Interface replacements in a nanobody modelled against the toxin RelE

The target was RelE, the toxin of a bacterial toxin–antitoxin addiction module. Its site combined a helical face with adjoining strands and the amino terminus, and mixed nonpolar side chains with polar and charged ones.

Target sequence: MKKIVILPSFERSIRRFTSTEKDRLIITLEKFNDFLVTGRISSGLGFKKIRHDIYEFRIDIRLRVIVKDEDDALYMVLAGTHEDIKRYLKDFS

Starting nanobody (VHH) sequence: EVQLVESGGGLVQAGESLRLSCAASGSVFDVWLMGWYRQPPGKQREGVAAILSSGSPLYAESVKGRFAISKANAKNTVYLQMNSLRPEDTAVYYCKVMTATATYWGQGTQVTVSS

A model of the two together, with the target as the first chain:
């Protein structure tokens, strides 16, 4: 069972969230943790693979979280819009 | 078995402050999220504040600017500084600690704010 590591990129990405977006983020992080603990995906989480070792789940219709699955940990990489994620994926080699 | 123990609750007058603490009775490894929740009389439990293992705090709108969450990294201890307390802050306050394998809850501490 892998531990969760919060990357500085994730912290930077959520710094600009509004209070409402941060409230939704907390709820979503709890749903994700429940999925990790139980193996059950709650309604609306939208957990899916988008690249080799890269997954996303949804905060709302606009915002998502990117997770990178490595040997030693699940890395919380960033939270942002579809455009933010596309930018990340283009820079990722 | 790990137990979370809250302390610092009590009865105070509106406008006063309290500081809540939550500590684990045993070893908890790889904590990534810690938080405070509250259950007001006759209402459902609601989130108050959370802190990521990286140190980033998140707050419910109703407490932003009045409450401050913090942690002591070495001991998996989380604190909630509650300033400018209001009667509507009256609730049982619970701490929660999350790892990728388990969620731990405290037993709760009563906070009562009189007008």
């Amino acid at each position: 069972m892998k531990k969760i590591v919060i990357l500085p990129s994730f912290e930077r990405s959520i710094r600009r969230f509004t209070s409402t977006e941060k409230d939704r983020l907390i709820i979503t992080l709890e749903k994700f943790n429940d999925f990790l603990v139980t193996g059950r995906i709650s309604s609306g989480l939208g957990f899916k693979k988008i690249r080799h070792d890269i997954y996303e789940f949804r905060i709302d219709i606009r915002l998502r979280v990117i997770v990178k699955d490595e040997d030693d940990a699940l890395y919380m990489v960033l939270a942002g819009t579809h455009e933010d994620i596309k930018r990340y994926l283009k820079d990722f080699s | 078995e790990v137990q979370l123990v809250e302390s610092g609750g009590g009865l105070v007058q509106a406008g006063e402050s309290l500081r809540l603490s939550c500590a684990a009775s045993g070893s908890v490894f790889d904590v990534w999220l810690m938080g405070w929740y509250r259950q007001p009389p006759g209402k459902q439990r609601e989130g108050v504040a959370a802190i990521l293992s990286s140190g980033s705090p998140l707050y419910a709108e109703s407490v932003k600017g009045r409450f401050a969450i913090s942690k002591a990294n070495a001991k998996n201890t989380v604190y909630l500084q509650m300033n400018s307390l209001r009667p509507e802050d009256t609730a049982v306050y619970y701490c929660k600690v999350m790892t990728a394998t388990a969620t731990y809850w405290g037993q709760g501490t009563q906070v009562t704010v009189s007008s």

All structures and effects on binding described here were inferred by computation, and none was measured. Each candidate was made from the running best and compared with it. Residues are numbered sequentially along each chain, without an antibody numbering scheme, and every replacement was in the binder.

1. The candidate F29P/S56T was superior to the starting design by the score and became the running best. Neither phenylalanine nor proline at CDR1 position 29 made lasting contact with RelE. In CDR2, Thr56 added a methyl group while keeping serine's hydrogen bond to target Glu11. Binder Lys96 lost its salt bridge to target Glu30, so the contacts did not explain the gain.

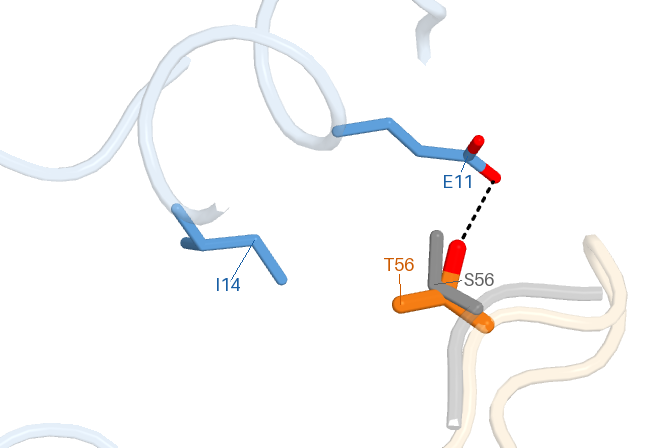
S56T beside target Glu11 and Ile14, with the old side chain in gray, the new one in orange and target residues in blue. Only one of the repeated predictions is pictured each time, with dashes for its possible hydrogen bonds; the discussion ignores those that don't recur across predictions.

2. D30N/W32F, both in CDR1, was far inferior by the score. Asn30 lay against target Lys3, as aspartate had. Trp32 had covered target Ile4, Ile6, Leu29 and Asn33 and hydrogen-bonded to the last. Phenylalanine kept the nonpolar partners and reached target Met76 but let go of Asn33. Its ring lacks the indole NH donor, a plausible source of the decline.

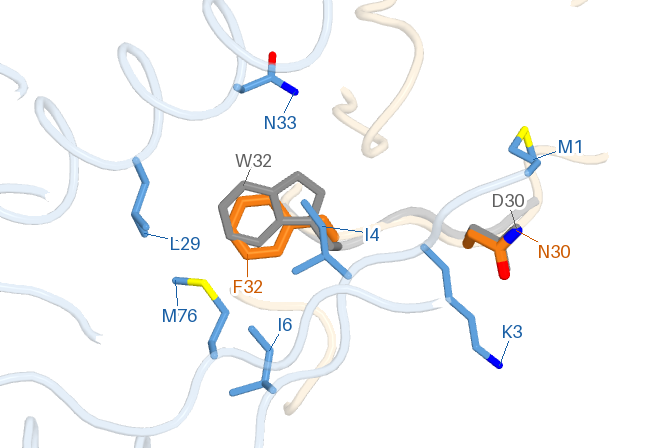
W32F and D30N with target Lys3, Ile4, Ile6, Leu29, Asn33 and Met76.

3. By the score, S54N/T99Q was also greatly inferior. In CDR2, Asn54 stayed against target Ile6 but lost serine's hydrogen bond to Glu11, and binder Thr56 lost its own. In CDR3, Gln99 only grazed target Asn33 and Val37, whereas Thr99 had made a backbone hydrogen bond to Asn33. Either loop's loss of polar anchoring could have mattered.

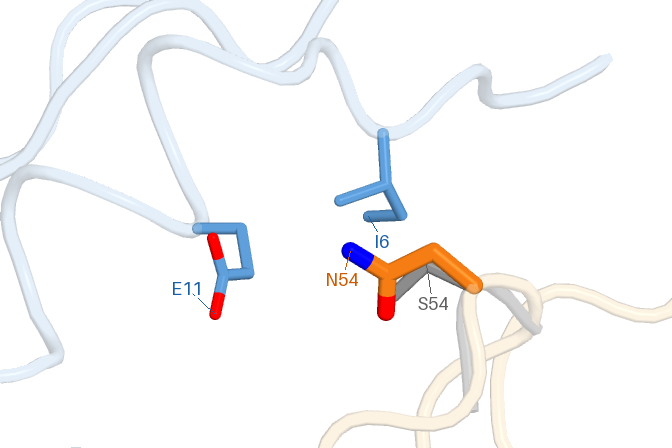
S54N beside target Ile6 and Glu11.

4. P29E/D30N left the score about level and was not retained. Position 29 still had no stable partner, and Asn30 preserved the contact with target Lys3. Elsewhere, binder Met98 gained contact with target Glu30, while binder Leu58 parted from target Leu25. This stretch of CDR1 appeared to tolerate relocating its negative charge.

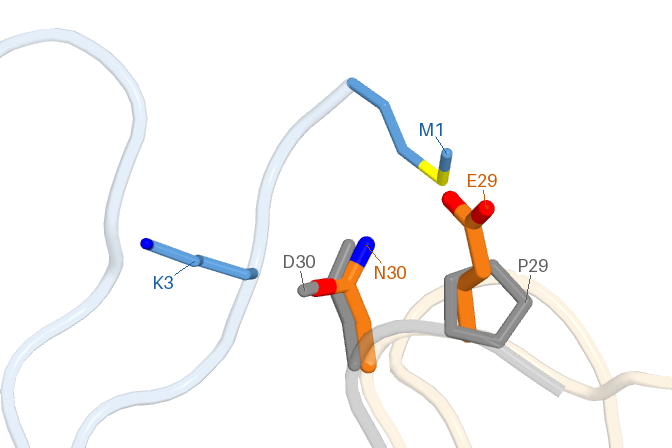
D30N and P29E with target Met1 and Lys3.

5. The candidate D30N/S54T was comparable to the running best, which stood. Thr54 reproduced serine's packing against target Ile6 and Glu11 and its hydrogen bond to the latter, as suits another small hydroxyl residue. Asn30 remained on target Lys3, and binder Trp32 reached target Met76. Repeated tolerance of D30N made W32F the likelier liability in candidate 2.

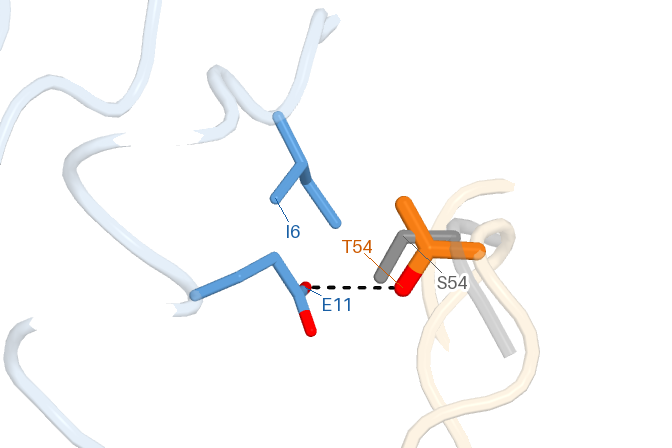
S54T beside target Ile6 and Glu11.

6. Combining D30N/W32F/L52F gave a far inferior score. In CDR2, Phe52 extended leucine's contact with target Phe10 to Ile6, Ile14 and Leu29, while binder Asn30 stayed on target Lys3. Binder Phe32, however, touched only target Ile4 and Asn33, without the hydrogen bond, and binder Ser54 lost its packing. Any benefit of the ring at 52 was apparently outweighed.

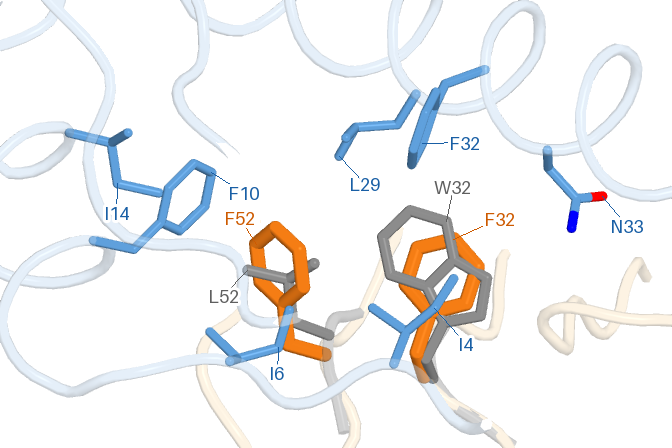
W32F and L52F among target Ile4, Ile6, Phe10, Ile14, Leu29 and Asn33.

7. The CDR3 pair T99Y/A100W proved greatly inferior by the score. Ala100 had rested on target Ile4, and tryptophan spread onto Lys2, Lys3 and Leu74 as well. Yet binder residues 99 and 32 both lost their hydrogen bonds to target Asn33. Although binder Lys96 regained its salt bridge, the added bulk seemed to unsettle the neighbouring fit.

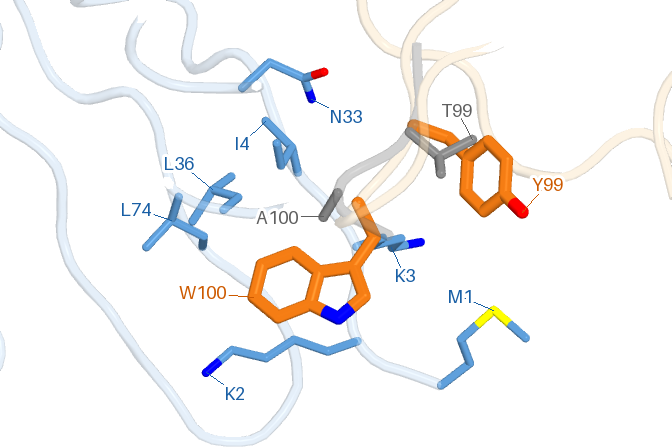
A100W and T99Y with target Lys2, Lys3, Ile4, Asn33 and Leu74.

8. T56F/A100K was far inferior to the running best by the score. Phe56 exchanged threonine's hydrogen bond for packing against target Glu11, Ile14 and Arg15. Lys100 reached beyond target Ile4 to Lys2, Leu36 and Leu74, and binder Ser54 lost its packing. A nonpolar ring beside a carboxylate, or a positive charge among leucines and another lysine, may have been poorly matched.

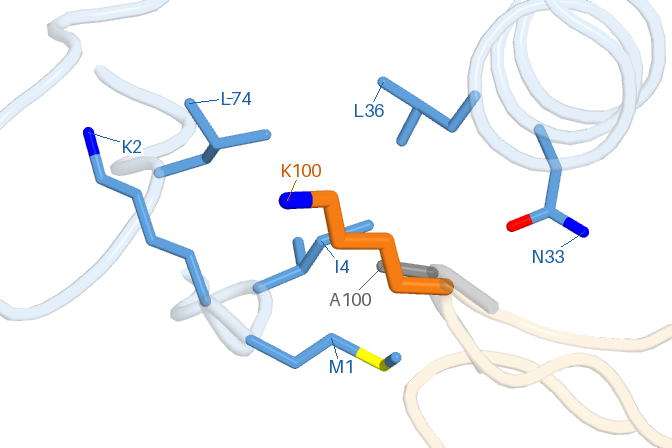
A100K with target Lys2, Ile4, Leu36 and Leu74.

9. With A50Y/Y59F, both in CDR2, the score was essentially unchanged, and neither replacement was kept. Tyr50 met target Ile26 just as alanine had, gaining no partner despite its size. Position 59 remained marginal, brushing target Asp23 instead of Ile26, and binder Leu58 lost contact with target Leu25. Position 50 apparently had room to spare.

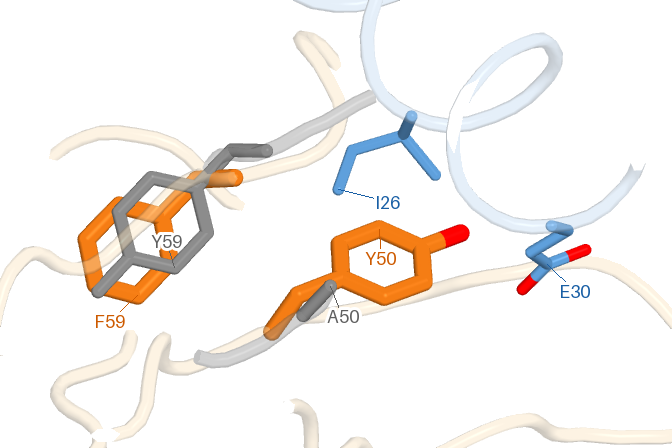
A50Y and Y59F with target Ile26 and Glu30.

10. A50I/S54N/Y59L was superior by the score and was carried forward. Ile50 offered target Ile26 a larger aliphatic surface, Leu59 lightly touched target Lys22, Asp23 and Ile26, and binder Leu52 gained target Ile6. Asn54 kept that same partner, but neither it nor binder Thr56 now hydrogen-bonded to target Glu11. Better nonpolar packing may have compensated. S54N was thus compatible with improvement, which shifted suspicion in candidate 3 toward T99Q.

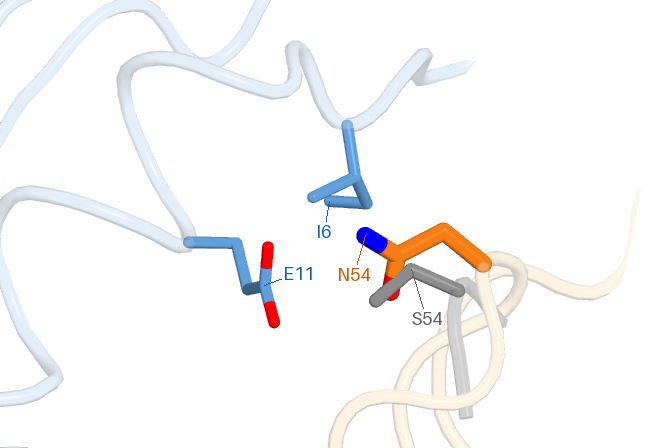
S54N with target Ile6 and Glu11.

11. Against the new running best, S53D/L58D/T103W was far inferior by the score. The nanobody adopted a different pose. In CDR2, Leu58 had lain on target Ile14, Lys22, Leu25 and Ile26, and Ser53 had skimmed target Ile4 and Ile6, but neither aspartate held a contact. In CDR3, Trp103 traded threonine's hydrogen bond to target Asn33 for a main-chain bond with Ile4 and packing against Ile4, Leu29, Asn33 and Met76. The cost of burying carboxylates on nonpolar surface may have prompted the rearrangement.

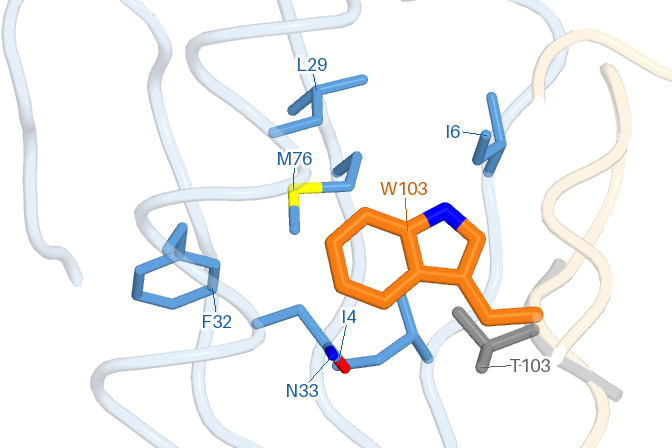
T103W with target Ile4, Leu29, Asn33 and Met76, the old binder superimposed on the new pose.

12. The score placed L58M/A100F as greatly inferior. Met58 kept leucine's contacts with target Ile14, Leu25 and Ile26 but lost Lys22. Phe100 added target Lys2, Leu36 and Leu74 to Ile4, while the backbone hydrogen bond between binder Thr99 and target Asn33 disappeared. The resemblance to candidate 7 suggested crowding in CDR3, although methionine could have contributed.

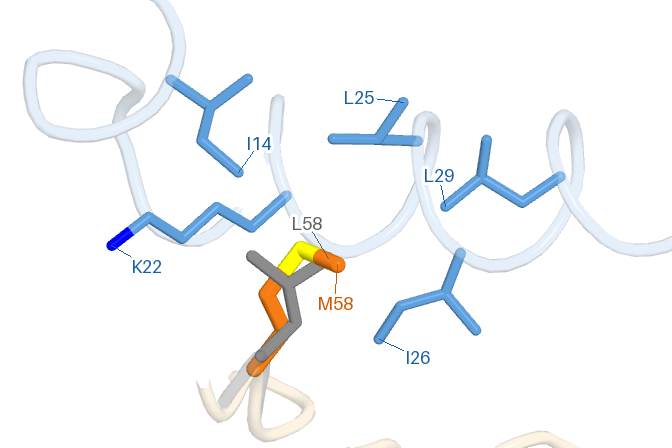
L58M among target Ile14, Lys22, Leu25, Ile26 and Leu29.

13. L59I/T103I was neither superior nor inferior by the score, and the running best was retained. Ile59, like leucine, only brushed target Asp23 and Ile26. Ile103, lacking a hydroxyl, gave up the hydrogen bond to target Asn33 and leaned on Val37 instead. The polar and nonpolar contacts appeared roughly interchangeable here.

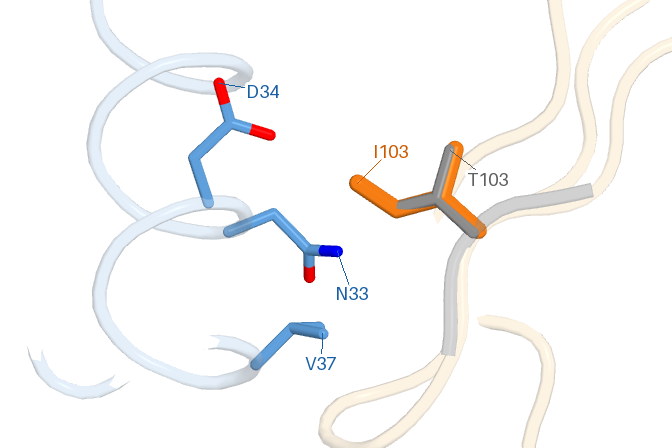
T103I beside target Asn33, Asp34 and Val37.

14. A far inferior score followed L52F/L58Y/L59D. Phe52 added target Ile14 and Leu29 to Ile6 and Phe10. Tyr58 hydrogen-bonded to the backbone of target Arg15 but abandoned Leu25 and Ile26. Asp59 stayed peripheral, bringing a negative charge near target Asp23. Lost helix packing or repulsion may have outweighed the new hydrogen bonds, including that from binder Asn54 to target Glu11.

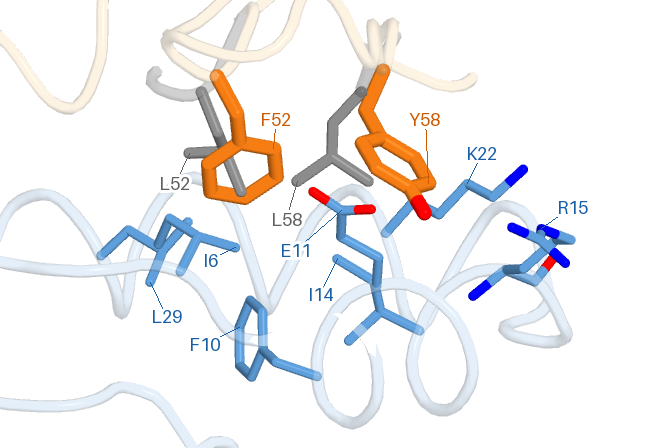
L58Y and L52F with target Ile6, Phe10, Ile14, Arg15, Lys22 and Leu29.

15. The candidate L33E/L52Y was greatly inferior by the score. It could not be placed reliably on RelE, so its contacts were unknown. Previously, Leu33 in CDR1 had touched target Leu29, and binder Leu52 had touched target Ile6 and Phe10. A carboxylate and a phenolic hydroxyl would plausibly have been costly to bury on that hydrophobic surface.

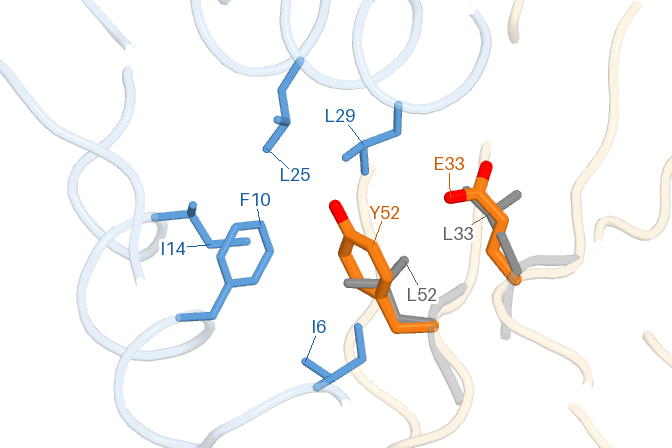
L52Y and L33E superimposed on the earlier design's pose, with target Ile6, Phe10, Ile14, Leu25 and Leu29.

16. By the score, L52F/N54T was superior, and it became the running best. Phe52 again spanned target Ile6, Phe10, Ile14 and Leu29, this time with binder Trp32 and Leu58 intact. Thr54 kept target Ile6 and restored the hydrogen bond to Glu11, as did binder Thr56. Binder Trp32 also gained target Phe32 and Met76. Fuller packing and recovered hydrogen bonds probably both helped, though their shares were not separated.

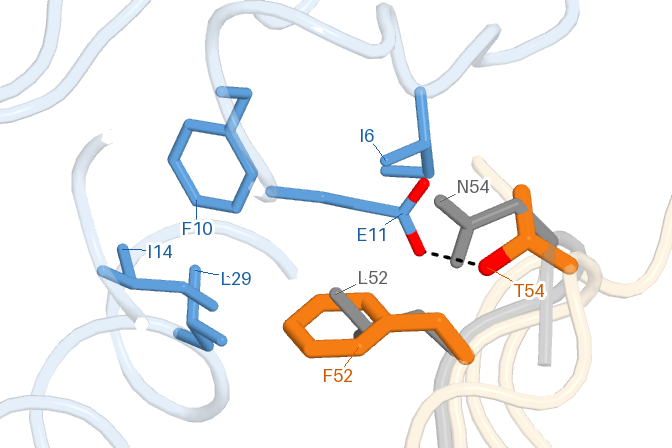
L52F and N54T with target Ile6, Phe10, Glu11, Ile14 and Leu29.

17. T54A/A102P produced a candidate far inferior by the score. Ala54 lost target Ile6 and merely grazed Glu11, with no hydroxyl to donate. In CDR3, Pro102 lost alanine's faint contacts with target Asn33 and Val37. Binder Thr99 also lost its bond to target Asn33, and binder Ala100 left target Ile4, suggesting that proline had reshaped the loop.

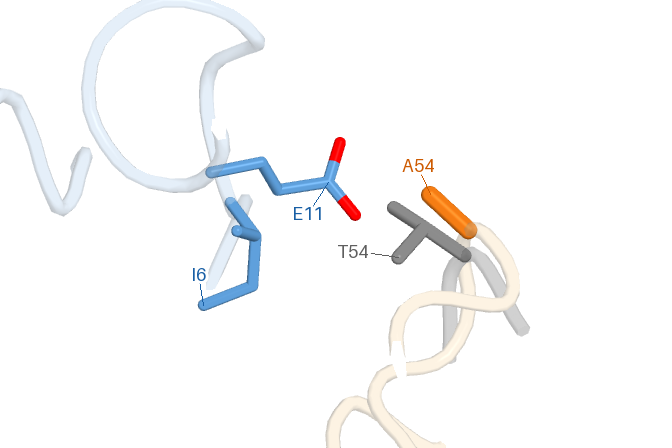
T54A beside target Ile6 and Glu11.

18. V28I/L59Y scored on a par with the running best and was not adopted. Neither valine nor isoleucine at CDR1 position 28 engaged RelE consistently. Tyr59 skimmed target Lys22, Asp23 and Ile26 as leucine had, consistent with both positions lying outside the core of the interface.

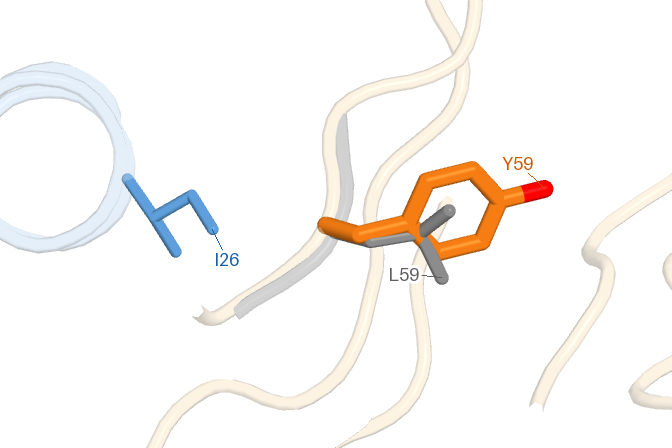
L59Y with target Ile26.

19. S53P/T54R/A100L was inferior by the score. Pro53 sat more firmly on target Ile6 than serine had. Arg54 did not pair with target Glu11, despite its opposite charge, and instead bonded to the backbone of Ile6 and lay against Pro8. Leu100 added target Lys2 and Leu36 to Ile4. These gains may not have offset the loss of threonine's compact fit or the extra bulk in CDR3.

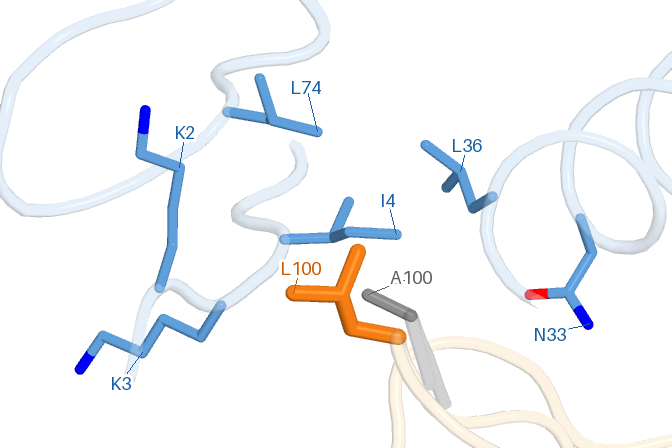
A100L with target Lys2, Ile4, Asn33 and Leu36.

The best design overall was candidate 16, which differed from the start by F29P/A50I/L52F/S54T/S56T/Y59L. It was far superior to the starting nanobody by the score, and its interface was predicted with confidence.

Final sequence: EVQLVESGGGLVQAGESLRLSCAASGSVPDVWLMGWYRQPPGKQREGVAIIFSTGTPLLAESVKGRFAISKANAKNTVYLQMNSLRPEDTAVYYCKVMTATATYWGQGTQVTVSS

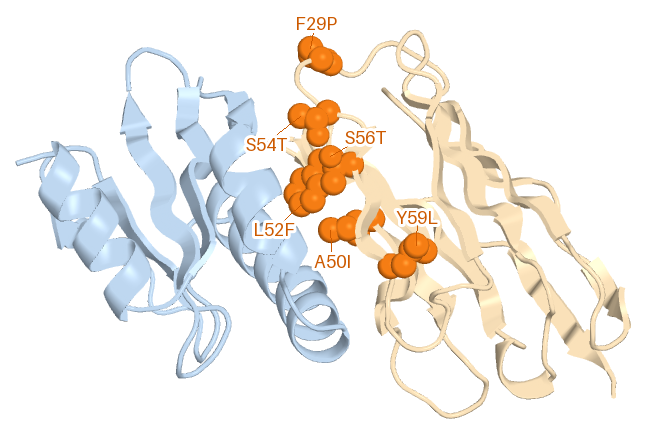
The final complex, with the target in pale blue, the binder in pale orange and side chains that differ from the start as orange spheres.

The predictions favored a binder that covered RelE's hydrophobic surface with closely fitting nonpolar side chains. Binder Trp32 bridged the target's strands and helix while hydrogen-bonding to target Asn33, and binder Phe52 covered target Ile6, Phe10, Ile14 and Leu29. Aliphatic residues completed the cover: binder Leu33 on target Leu29, binder Ile50 on target Ile26, and binder Leu58 on target Lys22, Leu25 and Ile26. Phenylalanine at 52 accompanied a gain only when Trp32 and Leu58 were preserved.

Around this core, the predictions favored small hydroxyl residues at binder positions 54 and 56, facing target Glu11, although candidate 10 showed that their bonds could be traded away. They also favored a compact CDR3, with Thr99 making its backbone bond to target Asn33 and Ala100 resting on target Ile4. Binder positions 28, 29, 30 and 59 were comparatively permissive.

The changes to avoid, for predicted binding, were acidic residues at binder positions 33 or 58, other departures from Leu58, phenylalanine at 32, larger residues at 99 or 100, and proline at 102. Each was tested only alongside other replacements, so these cautions remain inferences. Every enlargement at position 100, however, touched more of RelE and belonged to an inferior candidate: the predictions favored added contact only where the surrounding fit survived.